Interviewer: What surface of the target does this binder cover?

Designer: The target is 6,7-dimethyl-8-ribityllumazine synthase from Phycisphaerales, an enzyme of riboflavin synthesis. The minibinder lays its second and third helices across a patch of loops and helix ends, where exposed backbone and nonpolar side chains are bordered by charges. Every structure and outcome here is a computed prediction, untested by experiment.

Interviewer: The target sequence is: MARNTSLQPVAVIVSRYNASVTDRLREGARSAYAARGGRGTDLHVFSAPGAYELPVLAREAALSGRYAGVVTLGCVIRGQTRHDRYIAQAVADALMSVALGTGVPVAFGVITAETAGQARDRASGKKGNKGEEAMNAVLDTIETLGAIARGEGGGVVGGRAPDKAASDTSASRLGKTRRGGGKP

The starting binder, our first parent sequence, is: MEELIKEIKELYRRIMAIADPETRKVVRISYNKSMKFYDEYKDEDPEFVERSMEVLANLLERRLRRALQ

Backbone model:
Amino acid sequence: MARNTSLQPVAVIVSRYNASVTDRLREGARSAYAARGGRGTDLHVFSAPGAYELPVLAREAALSGRYAGVVTLGCVIRGQTRHDRYIAQAVADALMSVALGTGVPVAFGVITAETAGQARDRASGKKGNKGEEAMNAVLDTIETLGAIARGEGGGVVGGRAPDKAASDTSASRLGKTRRGGGKP
Amino acid sequence: MEELIKEIKELYRRIMAIADPETRKVVRISYNKSMKFYDEYKDEDPEFVERSMEVLANLLERRLRRALQ
């Protein structure tokens, strides 16, 4: 009972590049996890040198079997070339492959901005916080994965009670919406 | 907790019997890493270990459903 009411553990992997921005992203992700009922000790935070290293670390976290989801956080501010843009795209593609290959949701919480000011705005709450958004996306995806599984064990077919609210055939309805020992 | 571990082992056995080679490789990695973590930390951090085992069980359940399709 008490043990199964908390959110499942999540890993957060934070790039150190542009730390003044990515620290705010981490704070946003942590706050979102806590606001949804997550315990601080179930949120594990790991550091990466930059965005390029996010996929390998996300893959390790996902393969560990310990986390229901992974949030990656980074900030890439473009210079006069487009190399940083290509890196962000490569990271996004690699993270999608991690999620599909492992079955563990992985969020791409990497800001790509033209200026440092734009990057700060995306981490400040004024235009939202990308870290908060990434965490909420992972948590929503975890929940949807559960709902998909429950649909196979699922509740009332056809929307609601039959047109007569006939309700008394009872319901030795099995624990179709729970996980753990009762999970279909 | 012992029931959850038994369930995890049965799910693993079933997946390994029917899944394709790539699925077996990924599942074996996650299972081995998670079970090693359980053995090492079940007495030190039992609450987190239990929640992490629930994560593994959920992952294995989804893999098994996919393999049966």

The first round makes the binder mutations p.Ile29Gly and p.Glu61Ile. What do they replace?

Designer: Ile29, in helix 2, rests against target Leu63, while Glu61, in helix 3, has no lasting partner. The variant ranks far lower and cannot be placed reliably on the target. Glycine removes a packing side chain and may loosen the helix, though either mutation could be responsible.

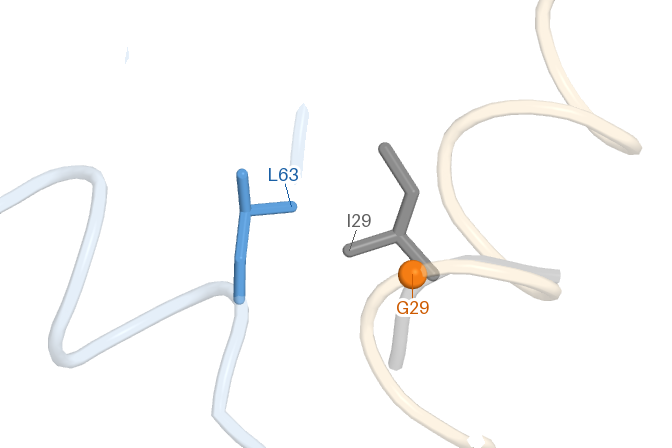
The p.Ile29Gly site beside target Leu63, with the old side chain in gray, the new in orange and target residues in blue. Each close-up shows one of several predicted models, with close polar atoms joined by dashes; the text goes by what most predictions agree on, which may be fewer bonds.

Interviewer: What about p.Arg51Tyr with p.Glu54Asp?

Designer: Both are in helix 3. Arg51 forms a salt bridge with target Asp42 and lies against Pro9 and Arg39, despite the latter's like charge. Glu54 only grazes target Asn4 and Gln8. Predicted binding is much weaker, and no dependable pose emerges. Tyrosine cannot form that salt bridge, which makes it the likelier cause.

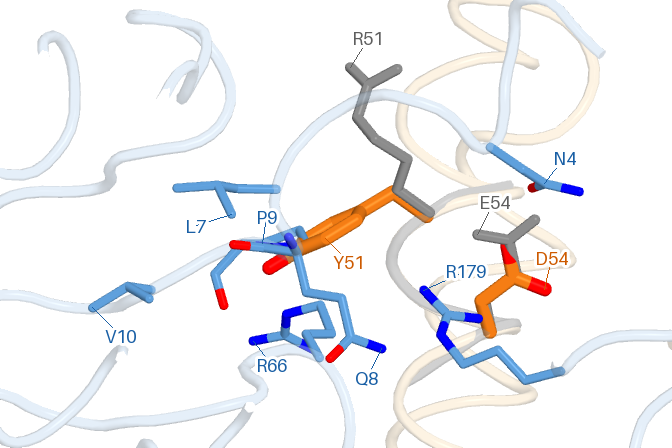
The p.Arg51Tyr and p.Glu54Asp variant laid onto the parent's pose, near target Asn4, Gln8 and Pro9.

Interviewer: Next come p.Val26Thr and p.Ser30Ile, in helix 2.

Designer: Val26 brushes target Leu63, Gly101 and Thr102, and Ser30 hydrogen-bonds to the backbone of that leucine. Predicted affinity falls sharply, leaving the binder's position uncertain. Isoleucine has no hydroxyl for that bond, but the contacts do not establish this as the cause.

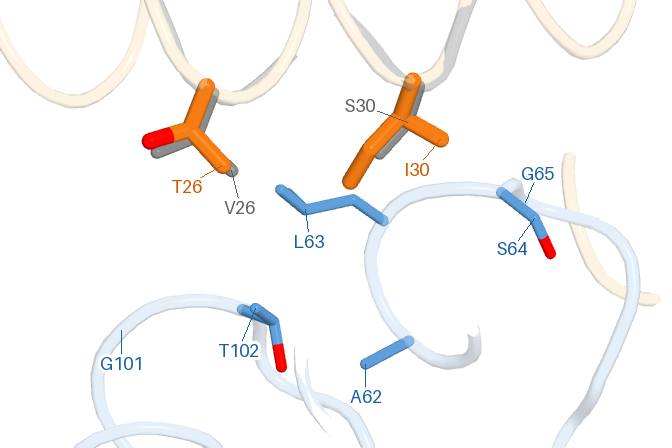
The p.Val26Thr and p.Ser30Ile variant laid onto the parent's pose, near target Leu63, Gly101 and Thr102.

Interviewer: And p.Ser30Trp, p.Arg62Phe and p.Arg65Met together?

Designer: Ser30 has the bond just described. In helix 3, Arg62 hydrogen-bonds to the backbone of target Gly103 and leans on Leu145, while Arg65 skims target Ala149. This combination ranks far lower, with no convincing placement. It gives up both backbone bonds and adds bulky rings, any of which could matter.

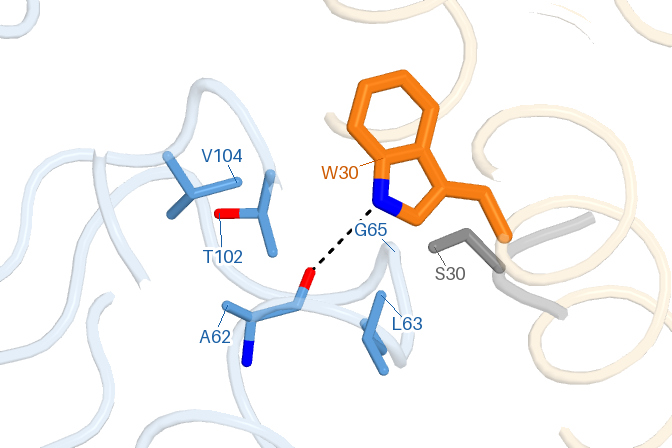
The p.Ser30Trp site with target Ala62, Leu63 and Val104.

Interviewer: What happens when p.Val26Thr is paired with p.Arg63His?

Designer: Val26 makes its light contacts, and Arg63, in helix 3, hydrogen-bonds to the backbone of target Gly101. Predicted binding is stronger, so this becomes the parent sequence. Thr26 grazes the same residues as valine, His63 just reaches target Thr102, and binder Arg51 gains a bond to the backbone of target Leu7. That bond may help, but neither mutation explains the gain directly.

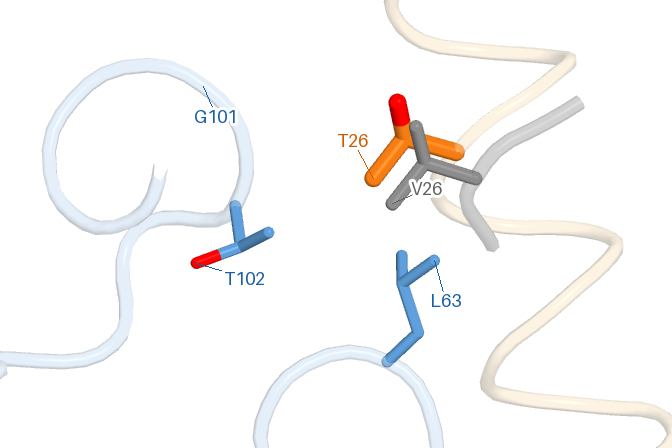
The p.Val26Thr site with target Leu63, Gly101 and Thr102.

Interviewer: How about p.Glu7Phe and p.Val55Trp?

Designer: Glu7, in helix 1, has no regular partner. Val55, in helix 3, nestles among target Gln8, Pro9, Arg66, Tyr67 and Ala68. Predicted affinity drops steeply. The binder shifts, with Trp55 bonding to the backbone of target Tyr67 and packing against Tyr67, Ala68 and Ile142, and Phe7 meeting target Gly181. Binder Ser52 gains a bond to the backbone of target Arg66, while Arg51 loses its bond to target Leu7. Tryptophan is probably too large for the space valine fills.

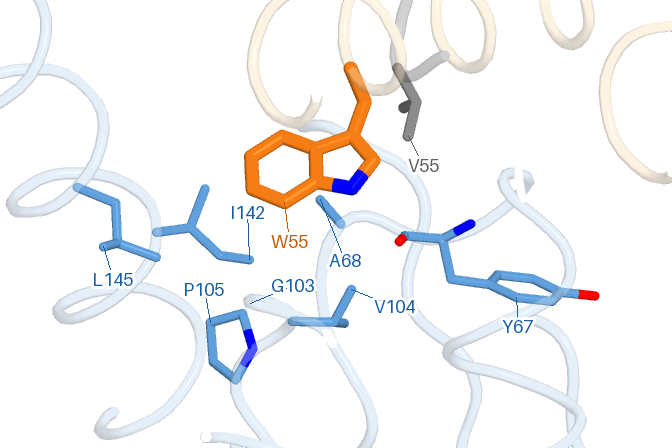
The p.Val55Trp site with target Tyr67, Ala68 and Ile142.

Interviewer: The next round combines p.Ile29Glu, p.Glu44Lys and p.Glu47Asp.

Designer: Ile29 rests on target Leu63, Glu44 has no stable contact, and Glu47 forms a salt bridge with target Arg39. The variant ranks higher, and all three carry into the new parent sequence. Glu29 still packs against target Leu63, although near the like charge of target Glu60. Lys44 finds no partner, Asp47 hardly reaches target Arg39, and Arg51 loses its bond to target Leu7. These contacts leave the improvement unexplained.

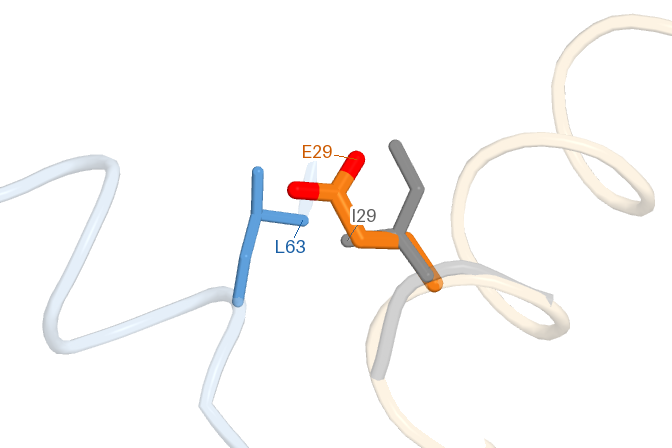
The p.Ile29Glu site beside target Leu63.

Interviewer: What do p.Val55Thr and p.Arg65Asn do?

Designer: In this parent, Val55 touches target Gln8, Arg66, Tyr67 and Ala68, and Arg65 packs against target Ala149. Predicted affinity is about the same, so the parent stays. Thr55 and binder Asn58 both gain hydrogen bonds to target Gln8, but Asn65 only skims Ala149, and binder Leu59 slips off target Gly103. The gains and losses may cancel.

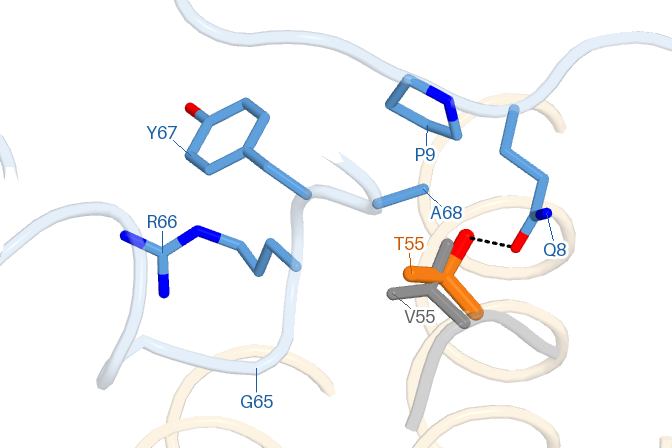
The p.Val55Thr site with target Gln8, Arg66, Tyr67 and Ala68.

Interviewer: And p.Arg51Glu with p.Glu61Asp?

Designer: Arg51 still bridges to target Asp42, and Glu61 remains unpaired. Predicted binding is far weaker, without a trustworthy pose. Glutamate would face Asp42 with the same charge, so repulsion plausibly replaces attraction, although the second mutation cannot be excluded.

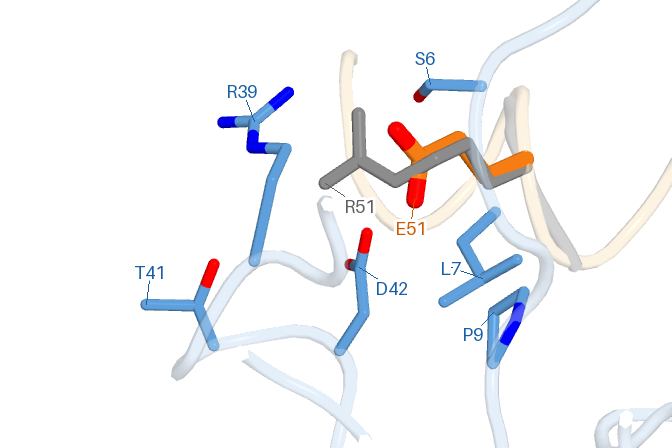
The p.Arg51Glu variant laid onto the parent's pose, near target Pro9, Arg39 and Asp42.

Interviewer: What about p.Glu7Gly and p.Glu54Phe?

Designer: Glu7 makes no steady contact, and Glu54 lightly touches target Gln8. The pair ranks lower. Neither replacement finds a lasting partner, so the interface offers little explanation. Glycine may destabilize helix 1, and phenylalanine may leave a nonpolar ring exposed.

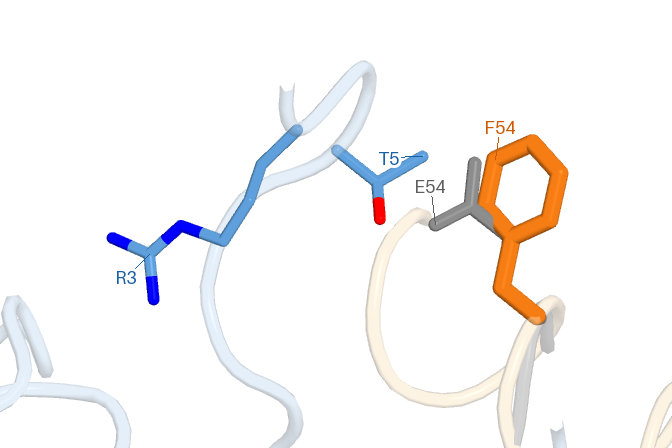
The p.Glu54Phe site with target Arg3 and Thr5.

Interviewer: Now p.Ser30Ile is combined with p.Val55Thr.

Designer: Ser30 bonds to the backbone of target Leu63, and Val55 sits among target Gln8, Arg66, Tyr67 and Ala68. Predicted affinity rises, and both join the parent sequence. Ile30 packs against target Leu63. Thr55 stays on target Tyr67 and Ala68 and hydrogen-bonds to Gln8, as binder Asn58 also does. Threonine likely suits this partly polar spot because it adds a hydroxyl to valine's shape.

Interviewer: Both mutations have appeared before. What does that tell us?

Designer: That context matters. Ile30 and Thr26 together rank far lower in the starting sequence, yet here they coexist, so Ser30's bond is not always needed. Thr55 brings no net gain when paired with Asn65. Neither mutation can take sole credit now.

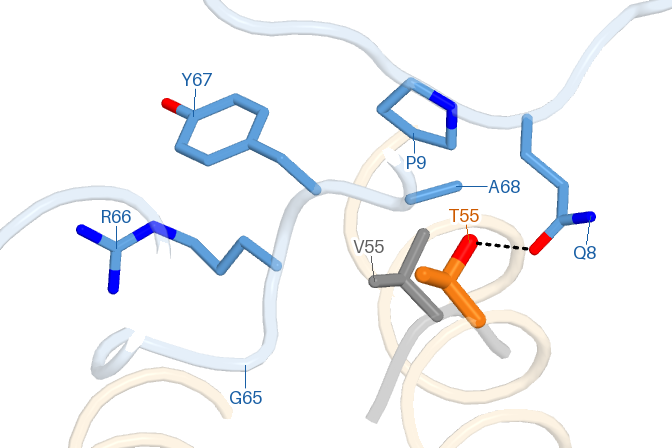
The p.Val55Thr site with target Gln8, Tyr67 and Ala68.

Interviewer: What if p.Glu29Ile and p.Thr55Val restore two starting residues?

Designer: Glu29 lies against target Leu63, and Thr55 holds the bond to target Gln8. Predicted binding becomes much weaker, and the pose is no longer reliable. Valine cannot make that bond. The variant also recreates the third round's grouping of Thr26, Ile29, Ile30 and Val55, suggesting that Ile30 depends on Glu29, Thr55 or both.

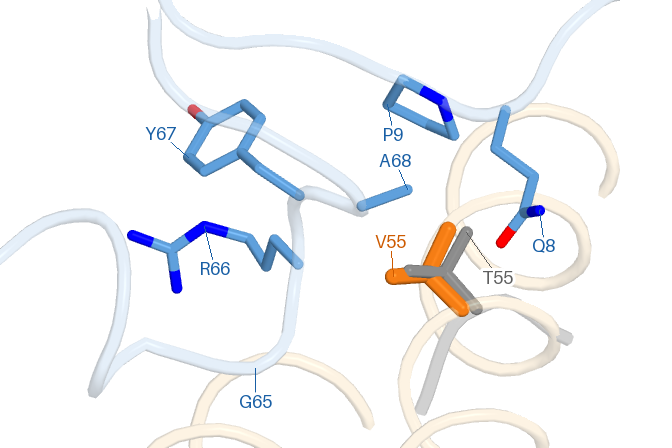
The p.Thr55Val variant laid onto the parent's pose, near target Gln8, Tyr67 and Ala68.

Interviewer: Then p.Glu29Asp, p.Arg51Met and p.Leu59Tyr?

Designer: Glu29 contacts target Leu63, Arg51 pairs with target Asp42, and Leu59, in helix 3, covers target Gly103 and Val104. The result ranks far lower, with no credible docking position. Methionine retains much of arginine's length but lacks its charge, again pointing to the salt bridge. The shorter aspartate and bulkier tyrosine could also contribute.

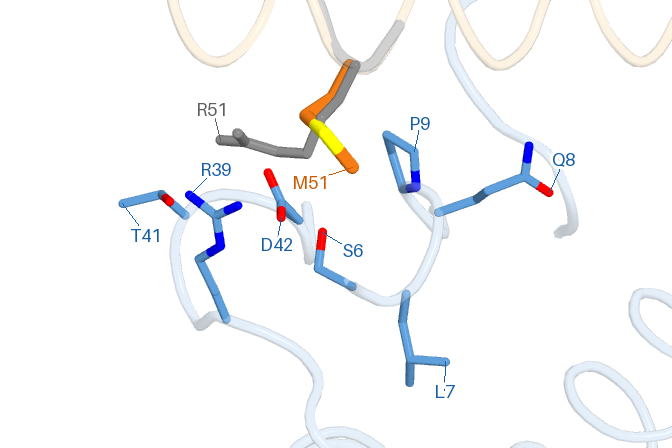
The p.Arg51Met site with target Pro9, Arg39 and Asp42.

Interviewer: How do p.Glu29Phe and p.Phe37Met fare?

Designer: Glu29 sits on target Leu63, and Phe37, further along helix 2, packs against target Arg66. Predicted affinity falls a long way, and the binder has no well-defined placement. Methionine gives up a flat ring suited to lying against arginine, while Phe29 may crowd its surroundings.

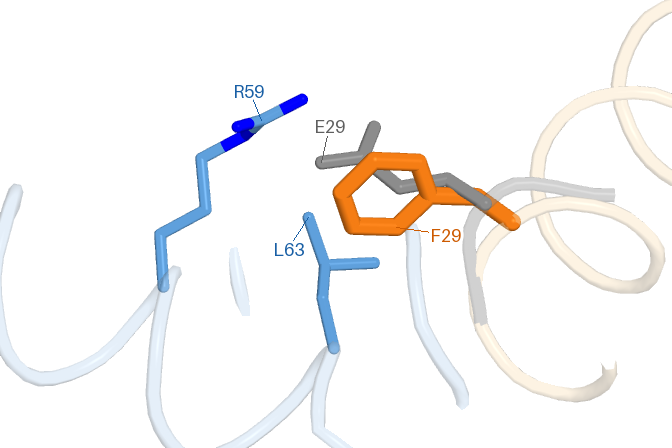
The p.Glu29Phe site with target Arg59 and Leu63.

Interviewer: And p.Lys33Tyr with p.Phe48Lys?

Designer: Lys33, in helix 2, forms a salt bridge with target Glu60. Phe48, in helix 3, rests on target Pro9, Asp42 and His44. Predicted binding is far weaker. Tyr33 hydrogen-bonds to target Glu60 and packs against it, Leu63 and Ser64, and binder Glu29 gains a salt bridge with target Arg59. But Lys48 scarcely reaches target His44, and binder Arg51, Thr55 and Leu59 lose contacts with target Pro9, Gln8 and Gly103, respectively. Removing the ring at 48 may loosen helix 3.

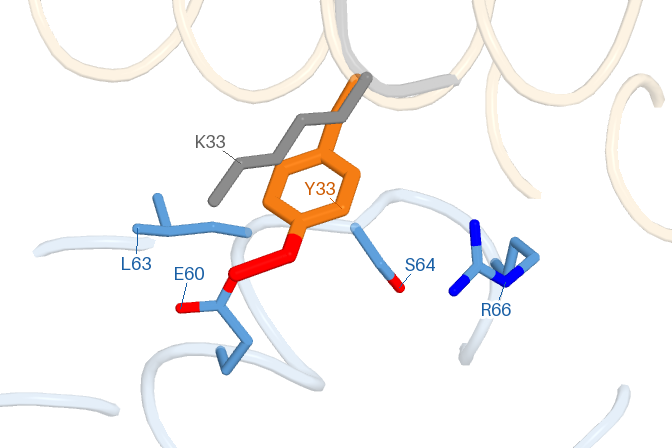
The p.Lys33Tyr site with target Glu60, Leu63 and Ser64.

Interviewer: What about p.Leu11Thr and p.Thr26Ser?

Designer: Leu11, in helix 1, has no steady target contact, and Thr26 brushes target Leu63, Gly101 and Thr102. Predicted affinity falls. Ser26 gains a bond to the backbone of target Gly101, and Thr11 stays unpaired, so the contacts do not account for the loss. Leu11 may support the binder's own fold.

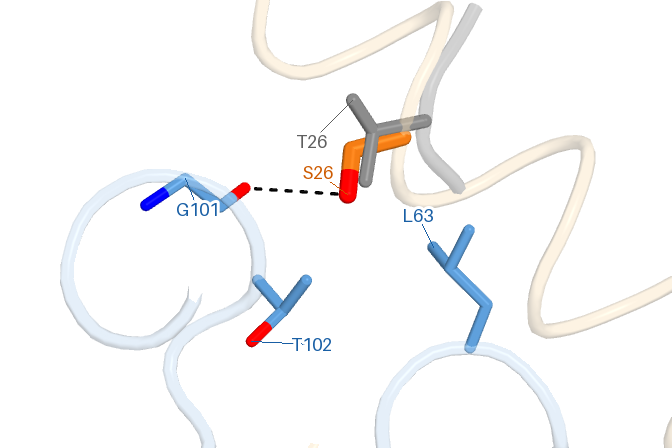
The p.Thr26Ser site with target Leu63, Gly101 and Thr102.

Interviewer: And p.Glu29Leu, p.Phe48Tyr and p.Leu59Val?

Designer: The old residues pack against the target: Glu29 on Leu63, Phe48 on Pro9, Asp42 and His44, and Leu59 on Gly103 and Val104. This variant ranks much lower, and its position cannot be trusted. Leucine removes a charge, tyrosine adds a hydroxyl and valine shortens the reach, but their effects cannot be separated.

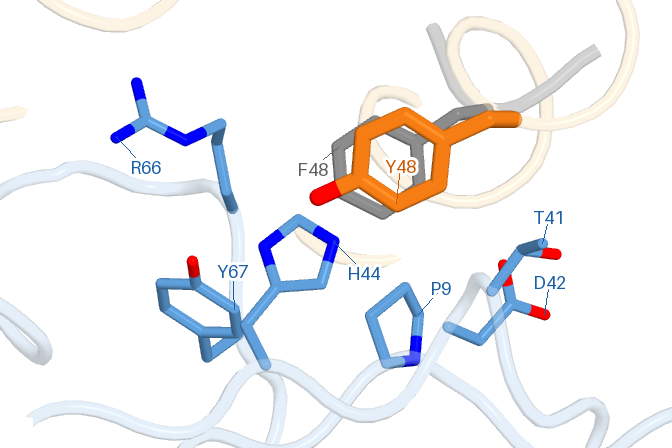
The p.Phe48Tyr site with target Pro9, Asp42 and His44.

Interviewer: Which design comes out best overall?

Designer: The parent sequence from round eleven, carrying p.Val26Thr, p.Ile29Glu, p.Ser30Ile, p.Glu44Lys, p.Glu47Asp, p.Val55Thr and p.Arg63His. It ranks far higher than the start, with a confidently predicted interface.

Its sequence is: MEELIKEIKELYRRIMAIADPETRKTVREIYNKSMKFYDEYKDKDPDFVERSMETLANLLERHLRRALQ

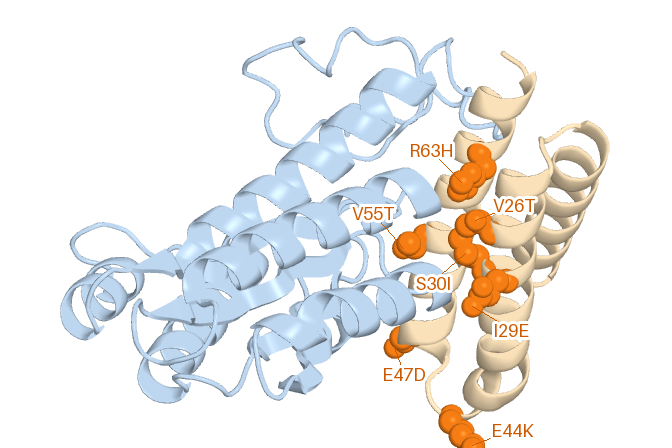
The final complex, with the target in pale blue, the binder in pale orange and side chains that differ from the start as orange spheres.

Interviewer: So what does this target want from a binder?

Designer: Along helix 3, the predictions favor phenylalanine at 48 against target Pro9 and His44, arginine at 51 facing Asp42, and leucine at 59 over Gly103 and Val104. They favor a compact residue at 55, with Thr55 and Asn58 bonding to target Gln8. Binder Glu61, Arg62 and His63 reach the target backbone at Arg173, Gly103 and Thr102, respectively.

Along helix 2, they favor Glu29 and Ile30 together on target Leu63, in the company of binder Thr55. Lys33 pairs with target Glu60, Ser34 bonds to the backbone of target Ser64, and Phe37 lies against target Arg66.

The predictions argue against removing the positive charge at 51, putting a bulky ring at 55, or replacing Phe48, Leu59 or an established Glu29. Since mutations always come in groups here, each preference is an inference, and an extra hydrogen bond is no guarantee of stronger predicted binding.